# A two-helix minibinder against a Microviridae nonstructural protein

The target is a nonstructural protein from Microviridae sp., or possibly one domain of it: MKLNAYTIFDVASGIYMRPFFSQADGQAIRGFKDIATDADHEVGKHPEDYTLFRVGSFNDTTGKMDGDELEKLATGLEMVAQDRQPTQADLKLATEG

The starting minibinder has 65 residues: SRPMTKADGRELLRELRPLIEEALDRYEEAVASGSGEEEAEMYAKIVSDLLKIASEVVDAAPKAP

Computed backbone of the complex, before any changes:
Amino acid sequence: MKLNAYTIFDVASGIYMRPFFSQADGQAIRGFKDIATDADHEVGKHPEDYTLFRVGSFNDTTGKMDGDELEKLATGLEMVAQDRQPTQADLKLATEG
Amino acid sequence: SRPMTKADGRELLRELRPLIEEALDRYEEAVASGSGEEEAEMYAKIVSDLLKIASEVVDAAPKAP
Repeated sequence: MKLNAYTIFDVASGIYMRPFFSQADGQAIRGFKDIATDADHEVGKHPEDYTLFRVGSFNDTTGKMDGDELEKLATGLEMVAQDRQPTQADLKLATEG
Repeated sequence: SRPMTKADGRELLRELRPLIEEALDRYEEAVASGSGEEEAEMYAKIVSDLLKIASEVVDAAPKAP
């Protein structure tokens, strides 16, 4: 099975963090949100410095890793805002037109 | 097109964070006070617009073409 490969870019250091793997972007985004909103995590201390990217794939049957073009999925600031406004979609619906 | 360095992008993101946090504070106050959905909607839109600017800053930062 091919897993998606992800990284987090730190603009302050100019370095991409060690990659991690998941079956879906939604799982990676939830994990990123957890650390971006964790005051004890480096990402949560400076969420403005961090961005989640999808970077390729990893085949857990063959052990092969393939790179791809970077795909921006979420910023740390977006995750903080989502956490503080958990019903933005509901709010937008309630204030529609 | 304007060239943007990583240092320029980081500075803009650092400036955007307090603006986003203030708008989130105003949003939460409006919801908690029950002062009206219009005020909460206004701050939610400000947060959304600032986040869009932050996303565009990230997109404009140097990465492989």

The site on the target combines a helical face running from Leu77 through Ala81 to Arg84, an acidic patch at Glu48 and Asp49, and strands bearing Phe9, Thr51, Phe53 and Lys72. The binder's first helix offers Arg10 and Arg17 to the acidic patch, and Asp25 and Glu28 to Arg84. Its second helix sets Leu51 against the helical face and continues toward the strands.

All structures and binding outcomes here are computed, not measured. Each design is made from, and compared with, the best one so far, called the template.

## G9A/E15R

When G9A/E15R is applied, predicted binding strengthens. Both positions lie in the first helix and initially have no lasting contact with the target. Ala9 now grazes target Val11, Arg15 stays uninvolved, and binder Leu13 comes to rest on target Glu48. Alanine favors a helix more than glycine does and may steady this segment, though the changes cannot be credited separately. This design becomes the template.

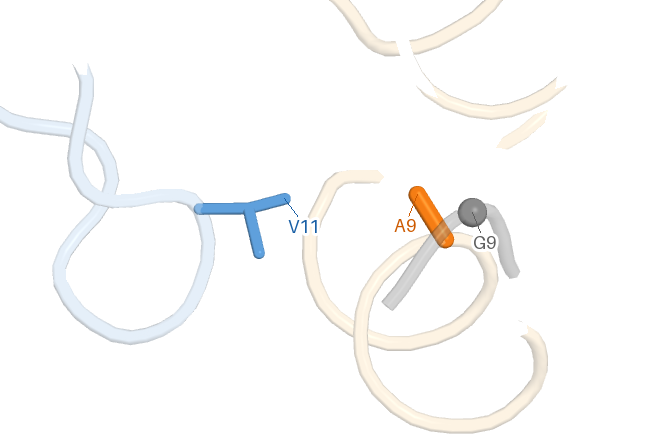
G9A beside target Val11, with the old side chain in gray, the new one in orange and target residues in blue. Only one of the repeated predictions is pictured each time, with dashes for its possible hydrogen bonds; the discussion ignores those that don't recur across predictions.

## L13R/R17Y

L13R/R17Y is expected to weaken binding greatly. In the first helix, Arg13 keeps leucine's contact with target Glu48, reaches Val11 and pairs with Asp49. Tyr17 still lies against target Pro47, Glu48 and Leu77, but lacks arginine's salt bridge to Glu48 and hydrogen bond to the Lys45 backbone. Those polar losses probably outweigh the new ion pair.

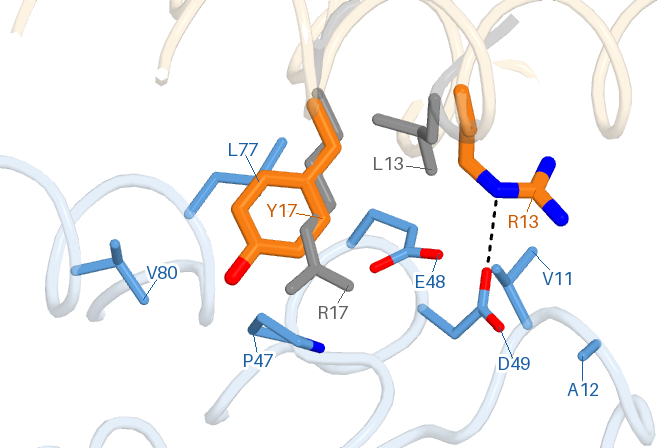
R17Y and L13R with target Val11, Pro47, Glu48, Asp49 and Leu77.

## S48K/K63L

If you make S48K/K63L, modelled binding stays about the same, and the template stands. Position 48, in the second helix, engages the target with neither side chain. At that helix's far end, Leu63 gives up lysine's contact with target Phe53 and a backbone hydrogen bond to Tyr16, which therefore look dispensable.

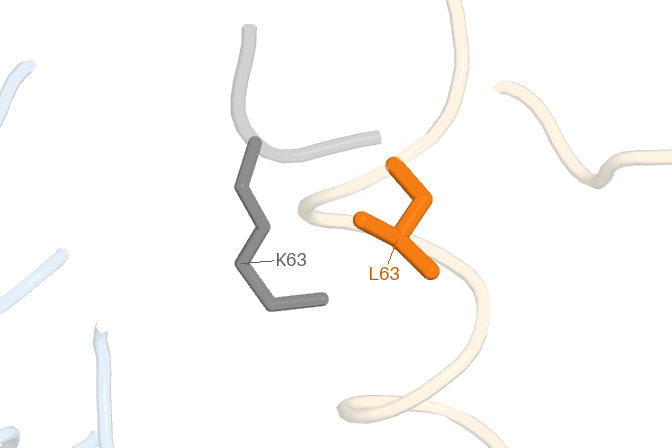
K63L, with the old binder laid onto the new pose and no target residue near enough to draw.

## R14Y/E41K

The predicted effect of R14Y/E41K is neutral, so neither change is kept. Tyr14, in the first helix, only brushes target Glu48, as arginine does. Lys41, in the second, loses glutamate's faint contact with target Leu91. Binder Lys6 gains a hydrogen bond to the target's Ser13 backbone, without evident benefit.

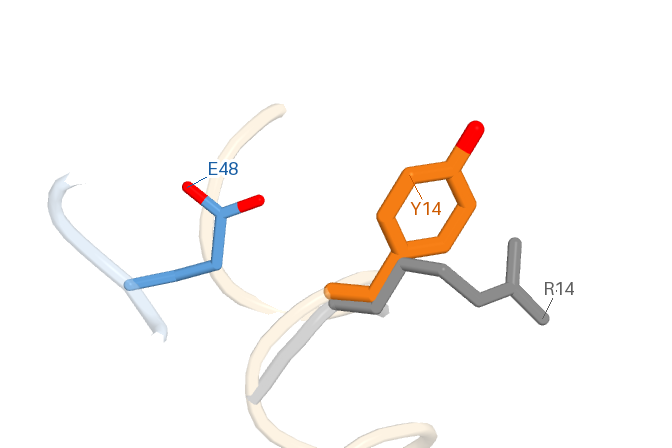
R14Y next to target Glu48.

## E11R/A44S

For the E11R/A44S design, predicted affinity stays level, and the template is retained. Position 11, in the first helix, remains clear of the target. In the second helix, Ala44 skims target Gln85 and Gln88, whereas serine hydrogen-bonds to Gln85. Binder Lys63 also settles against target Tyr16. The new hydrogen bond may do little more than replace one with water.

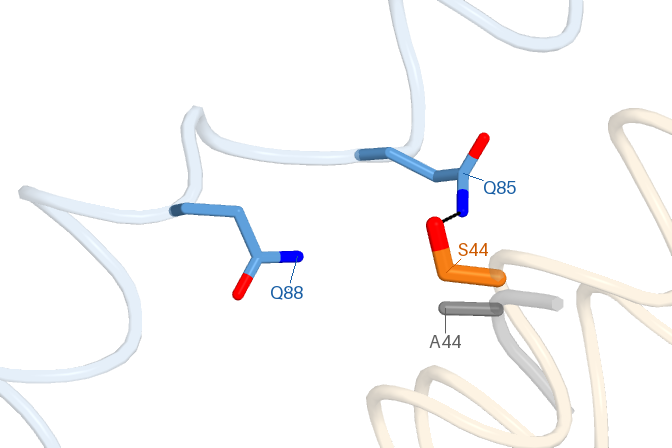
A44S with target Gln85 and Gln88.

## Y27V/K63H

With Y27V/K63H, binding should persist much as before, leaving the template in place. In the first helix, Val27 trades tyrosine's contact with target Gln85 for Pro86. Binder Leu24 also leaves Gln85, while binder Val31 reaches target Ala94. His63 meets target Phe9 instead of Tyr16 and Phe53. These exchanges appear to balance.

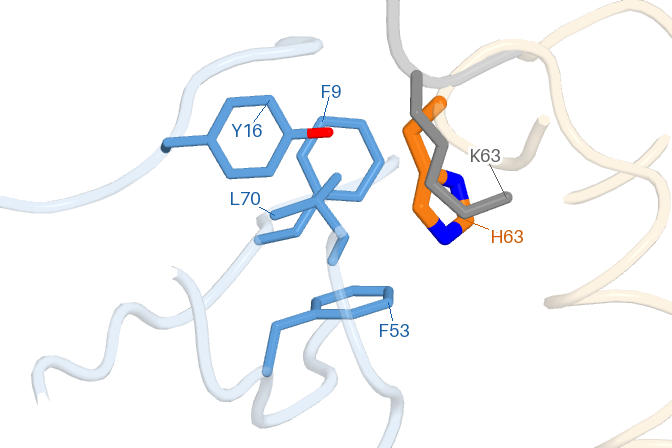
K63H among target Phe9, Tyr16, Phe53 and Leu70.

## R17D/Y27H

R17D/Y27H is expected to weaken binding severely. Asp17 still touches target Leu77, but puts a negative charge beside Glu48, where arginine forms a salt bridge, and loses the bond to the Lys45 backbone. His27 keeps contact with target Gln85 and adds a hydrogen bond to it. The binder shifts, and its Leu51 leaves target Ala81. Charge repulsion is the likeliest cause.

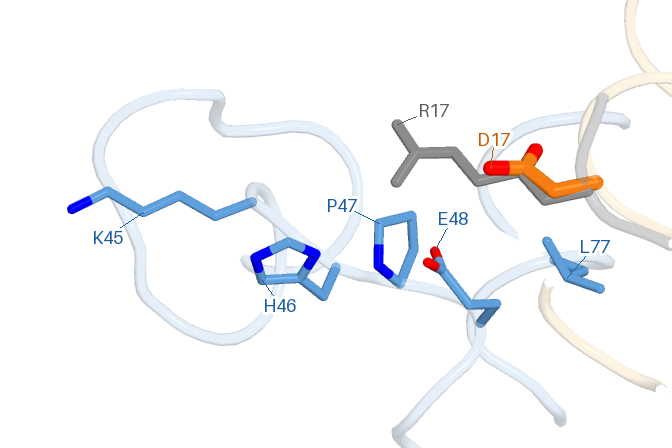
R17D with target Lys45, His46, Pro47, Glu48 and Leu77.

## D25L/V58I

Make D25L/V58I, and modelled binding goes down. In the first helix, Leu25 cannot replace aspartate's salt bridge with target Arg84 and hardly reaches that residue. In the second, Ile58 keeps valine's contact with target Thr51 and extends to Thr75. The lost charge pair plausibly costs more than the added methyl group returns.

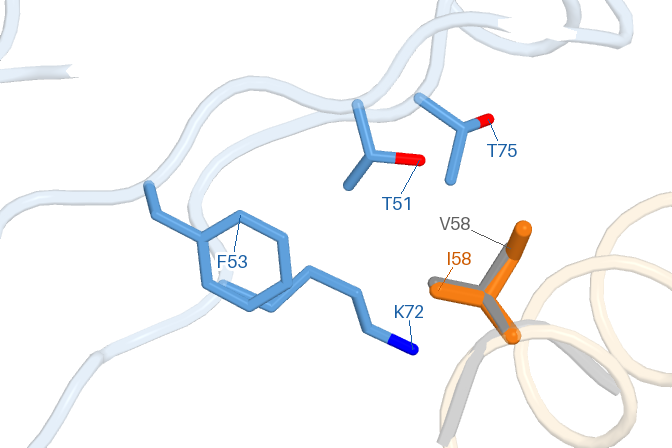
V58I with target Thr51, Phe53, Lys72 and Thr75.

## E28A/A61V

The computed effect of E28A/A61V on binding is neutral, and the pair is set aside. Ala28, in the first helix, forfeits glutamate's salt bridge with target Arg84. Late in the second helix, Val61 fits against target Phe9 and Val11, where alanine only grazes Val11. Either the nonpolar gain offsets the loss or neither matters much.

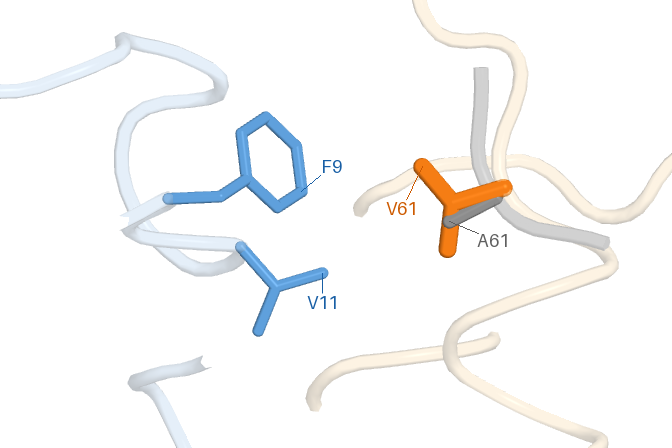
A61V beside target Phe9 and Val11.

## E28R/A54I

For E28R/A54I, predicted affinity falls steeply. Arg28 replaces the salt bridge to target Arg84 with a glancing approach between like charges. In the second helix, Ala54 scarcely meets target Leu77; isoleucine presses against both Thr75 and Leu77, and binder Leu51 loses its own contact with Leu77. Repulsion, crowding or both could be responsible.

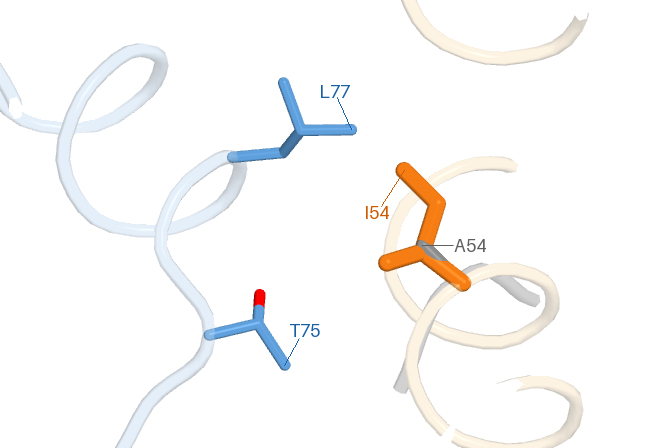
A54I with target Thr75 and Leu77.

## D25W/D59E

When D25W/D59E is applied, binding should weaken. Trp25 makes only marginal contact with target Arg84, so the salt bridge is lost again. In the second helix, the longer Glu59 preserves aspartate's pairing with target Lys72 and lies along it, but binder Ser55 loses a backbone hydrogen bond to that lysine. The parallel with D25L suggests that the charge at position 25 matters.

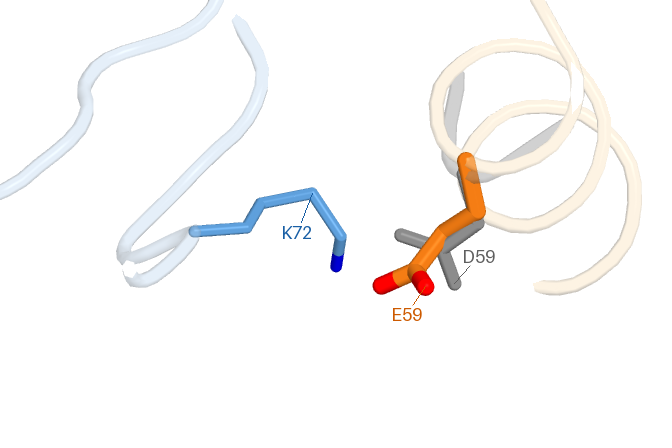
D59E facing target Lys72.

## E28I/K63R

E28I/K63R is expected to weaken binding. Ile28 drops the salt bridge and only skirts target Arg84. Arg63 spreads over target Phe9, Tyr16 and Phe53, but lacks the backbone hydrogen bond to Tyr16. Earlier designs tolerate the loss of each of these polar contacts, so the contacts give no clear explanation.

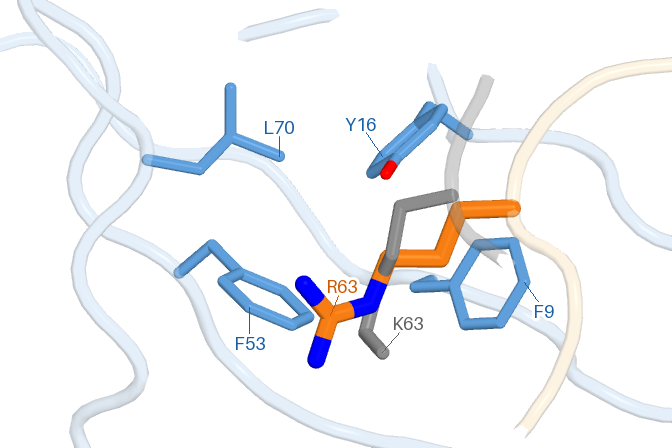
K63R among target Phe9, Tyr16, Phe53 and Leu70.

## A44S/S48R

If you make A44S/S48R, predicted binding stays put, and so does the template. Ser44 again hydrogen-bonds to target Gln85, while Arg48, like serine and lysine before it, finds no steady partner. Binder Val47 closes on target Gln85, and binder Lys6 bonds to the target's Ser13 backbone. These peripheral additions seem to be worth little.

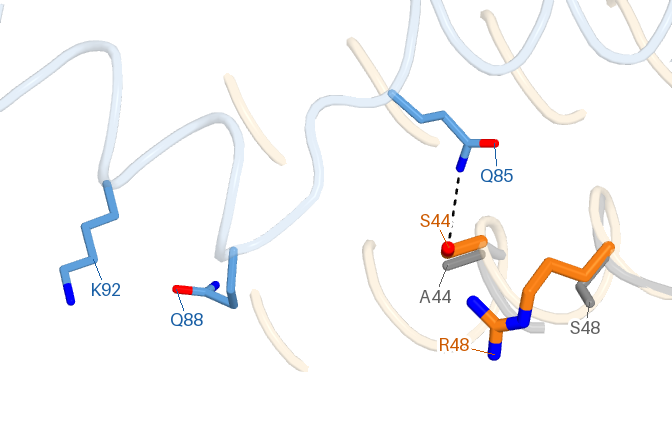
A44S and S48R with target Gln85, Gln88 and Lys92.

## R17I/L51H

The predicted effect of R17I/L51H is strongly detrimental. The model cannot place this binder reliably, so its new contacts are unknown. In the template, Arg17 holds target Glu48 and the Lys45 backbone, while Leu51 nestles among target Leu77, Glu78 and Ala81. Isoleucine cannot form arginine's polar bonds, and histidine is probably too polar for leucine's place.

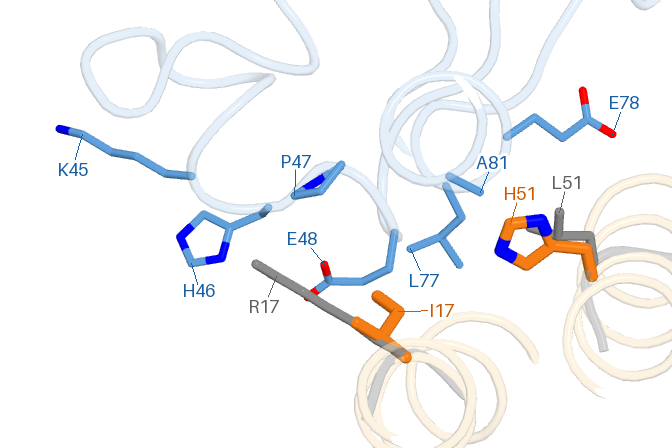
R17I and L51H laid onto the earlier design's pose, with target Lys45, Pro47, Glu48, Leu77, Glu78 and Ala81.

## V47S/K63F

For the V47S/K63F design, computed affinity drops sharply. In the second helix, Ser47 swaps valine's light contact with target Ala81 and Gln85 for a hydrogen bond to Gln85. Phe63 keeps the backbone bond to target Tyr16 and rests on Phe9 and Tyr16 instead of Phe53. The contacts do not explain so large a loss, although Val47 may help hold the binder's helices together.

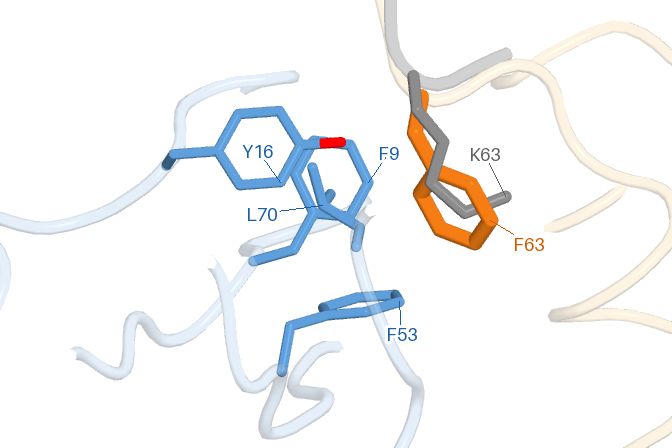
K63F among target Phe9, Tyr16, Phe53 and Leu70.

## E28W/A44Q

With E28W/A44Q, binding should remain about the same, and the design is not adopted. Trp28 exchanges the salt bridge for contact with target Arg84 and Pro86, plus a hydrogen bond to the Arg84 backbone. Gln44 reaches target Thr95 in place of Gln85 and Gln88. Binder Lys6, Lys63 and Ala64 gain contacts with target Ser13, Tyr16 and Gly14, respectively. Evidently position 28 can do without an acid in some settings.

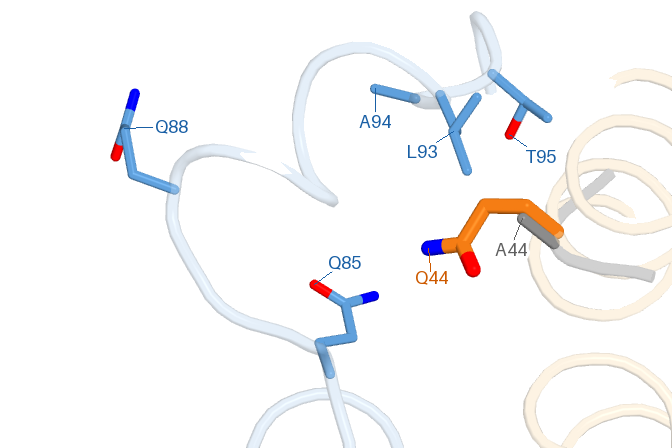
A44Q with target Gln85, Gln88, Leu93, Ala94 and Thr95.

## A44S/P62V

A44S/P62V is expected to improve binding. Ser44 forms its usual hydrogen bond to target Gln85. Near the end of the second helix, Pro62 only grazes target Phe9, whereas valine sits against both Phe9 and Phe53. Binder Lys6 also meets Phe9 and binder Val47 meets Gln85, while binder Leu13 leaves target Glu48.

Since the earlier A44S designs are neutral, valine covering the aromatic pair is the likelier source of the gain, though it is not tested alone. Both changes enter the template.

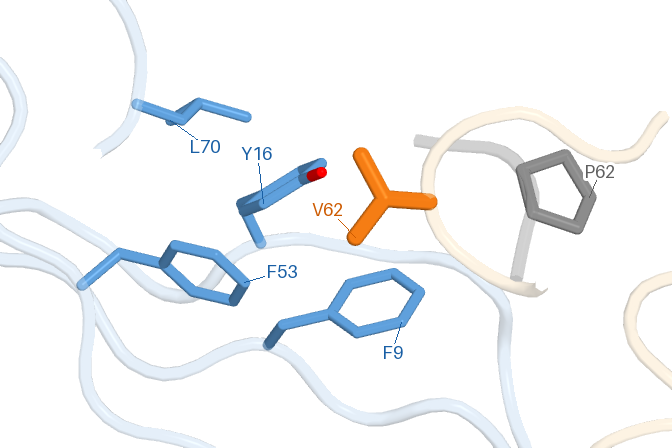
P62V among target Phe9, Tyr16, Phe53 and Leu70.

## I20F/L51F

Make I20F/L51F in the new template, and modelled binding goes far down. In the first helix, Ile20 just reaches target Leu77, whereas phenylalanine covers Leu77, Val80 and Ala81. Phe51 keeps target Glu78 and Ala81 but loses Leu77. Binder Arg17 also loses Leu77 and binder Val47 leaves target Gln85, although binder Glu21 pairs with target Arg84. The rings probably crowd a face better suited to aliphatic side chains.

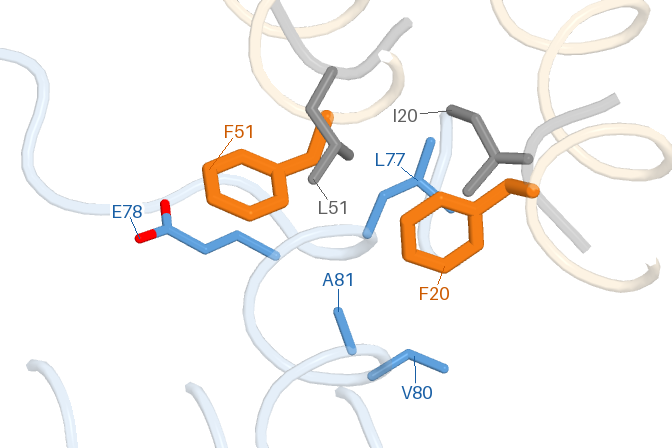
L51F and I20F with target Leu77, Glu78, Val80 and Ala81.

## R10G/V31W

The predicted effect of R10G/V31W is neutral, so the template is unchanged. In the first helix, Gly10 abandons arginine's salt bridge with target Asp49 and its contact with Ala12, and merely brushes Val11. Trp31 reaches target Gln88, where valine has no stable contact. Binder Leu13 and Ile20 settle onto target Glu48 and Leu77, respectively. Arg10 appears dispensable here, perhaps because these gains compensate.

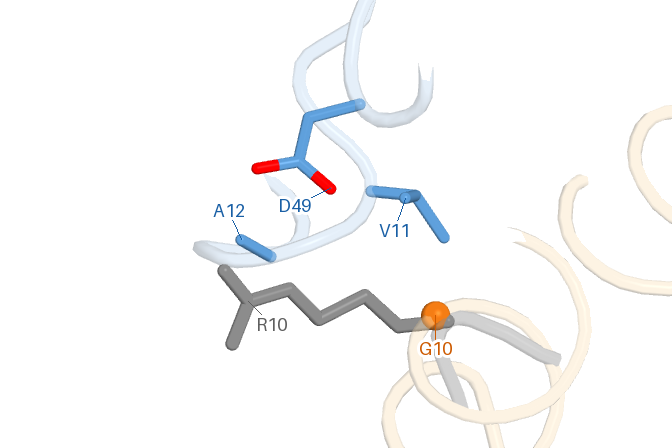
R10G with target Val11, Ala12 and Asp49.

## The resulting binder

The best design carries G9A/E15R/A44S/P62V: SRPMTKADARELLRRLRPLIEEALDRYEEAVASGSGEEEAEMYSKIVSDLLKIASEVVDAAVKAP

It is predicted to bind far better than the starting binder, and its interface is modelled with confidence.

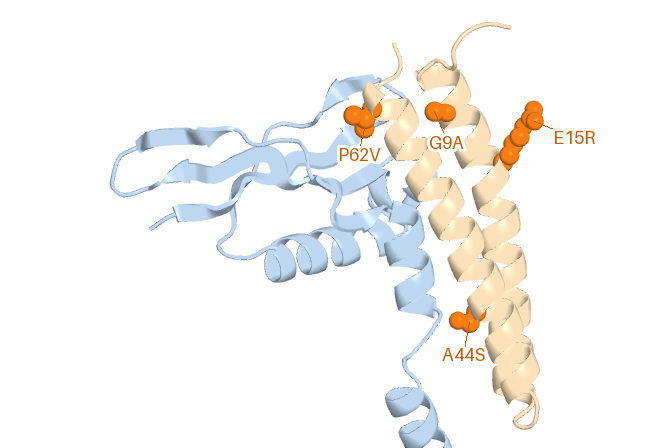
The final complex, with the target in pale blue, the binder in pale orange and side chains that differ from the start as orange spheres.

## What this target wants from a binder

The predictions favor a polar anchor beside a snug aliphatic center. Binder Arg17 pairs with target Glu48, bonds to the Lys45 backbone and lies across Pro47 and Leu77. Binder Leu51 fits against target Leu77, Glu78 and Ala81, with binder Leu24 farther along the same face. Every design replacing Arg17 or Leu51 fares far worse, though each carries a second change.

Around this center, the predictions favor an acid at binder position 25 for target Arg84 and a modest nonpolar side chain, valine, at 62 for target Phe9 and Phe53. Alanine at 9, arginine at 15 and serine at 44 accompany the gains without being individually established. The best design also keeps Ser55 and Asp59 on target Lys72, Val58 on Thr51 and Val47 on Gln85. Binder Arg10 and Glu28 form salt bridges but can be replaced in some combinations, and positions 11, 14, 41 and 48 appear tolerant.

The predictions disfavor an acid facing target Glu48, loss of the acid at binder position 25, and added bulk at positions 20, 51 and 54 around target Leu77. Arginine or isoleucine at 28, serine at 47, and arginine or phenylalanine at 63 also occur only in poorer designs, though their share of the loss is uncertain. Extra contacts at the rim seldom raise predicted affinity, and they do not rescue a design that disturbs the center.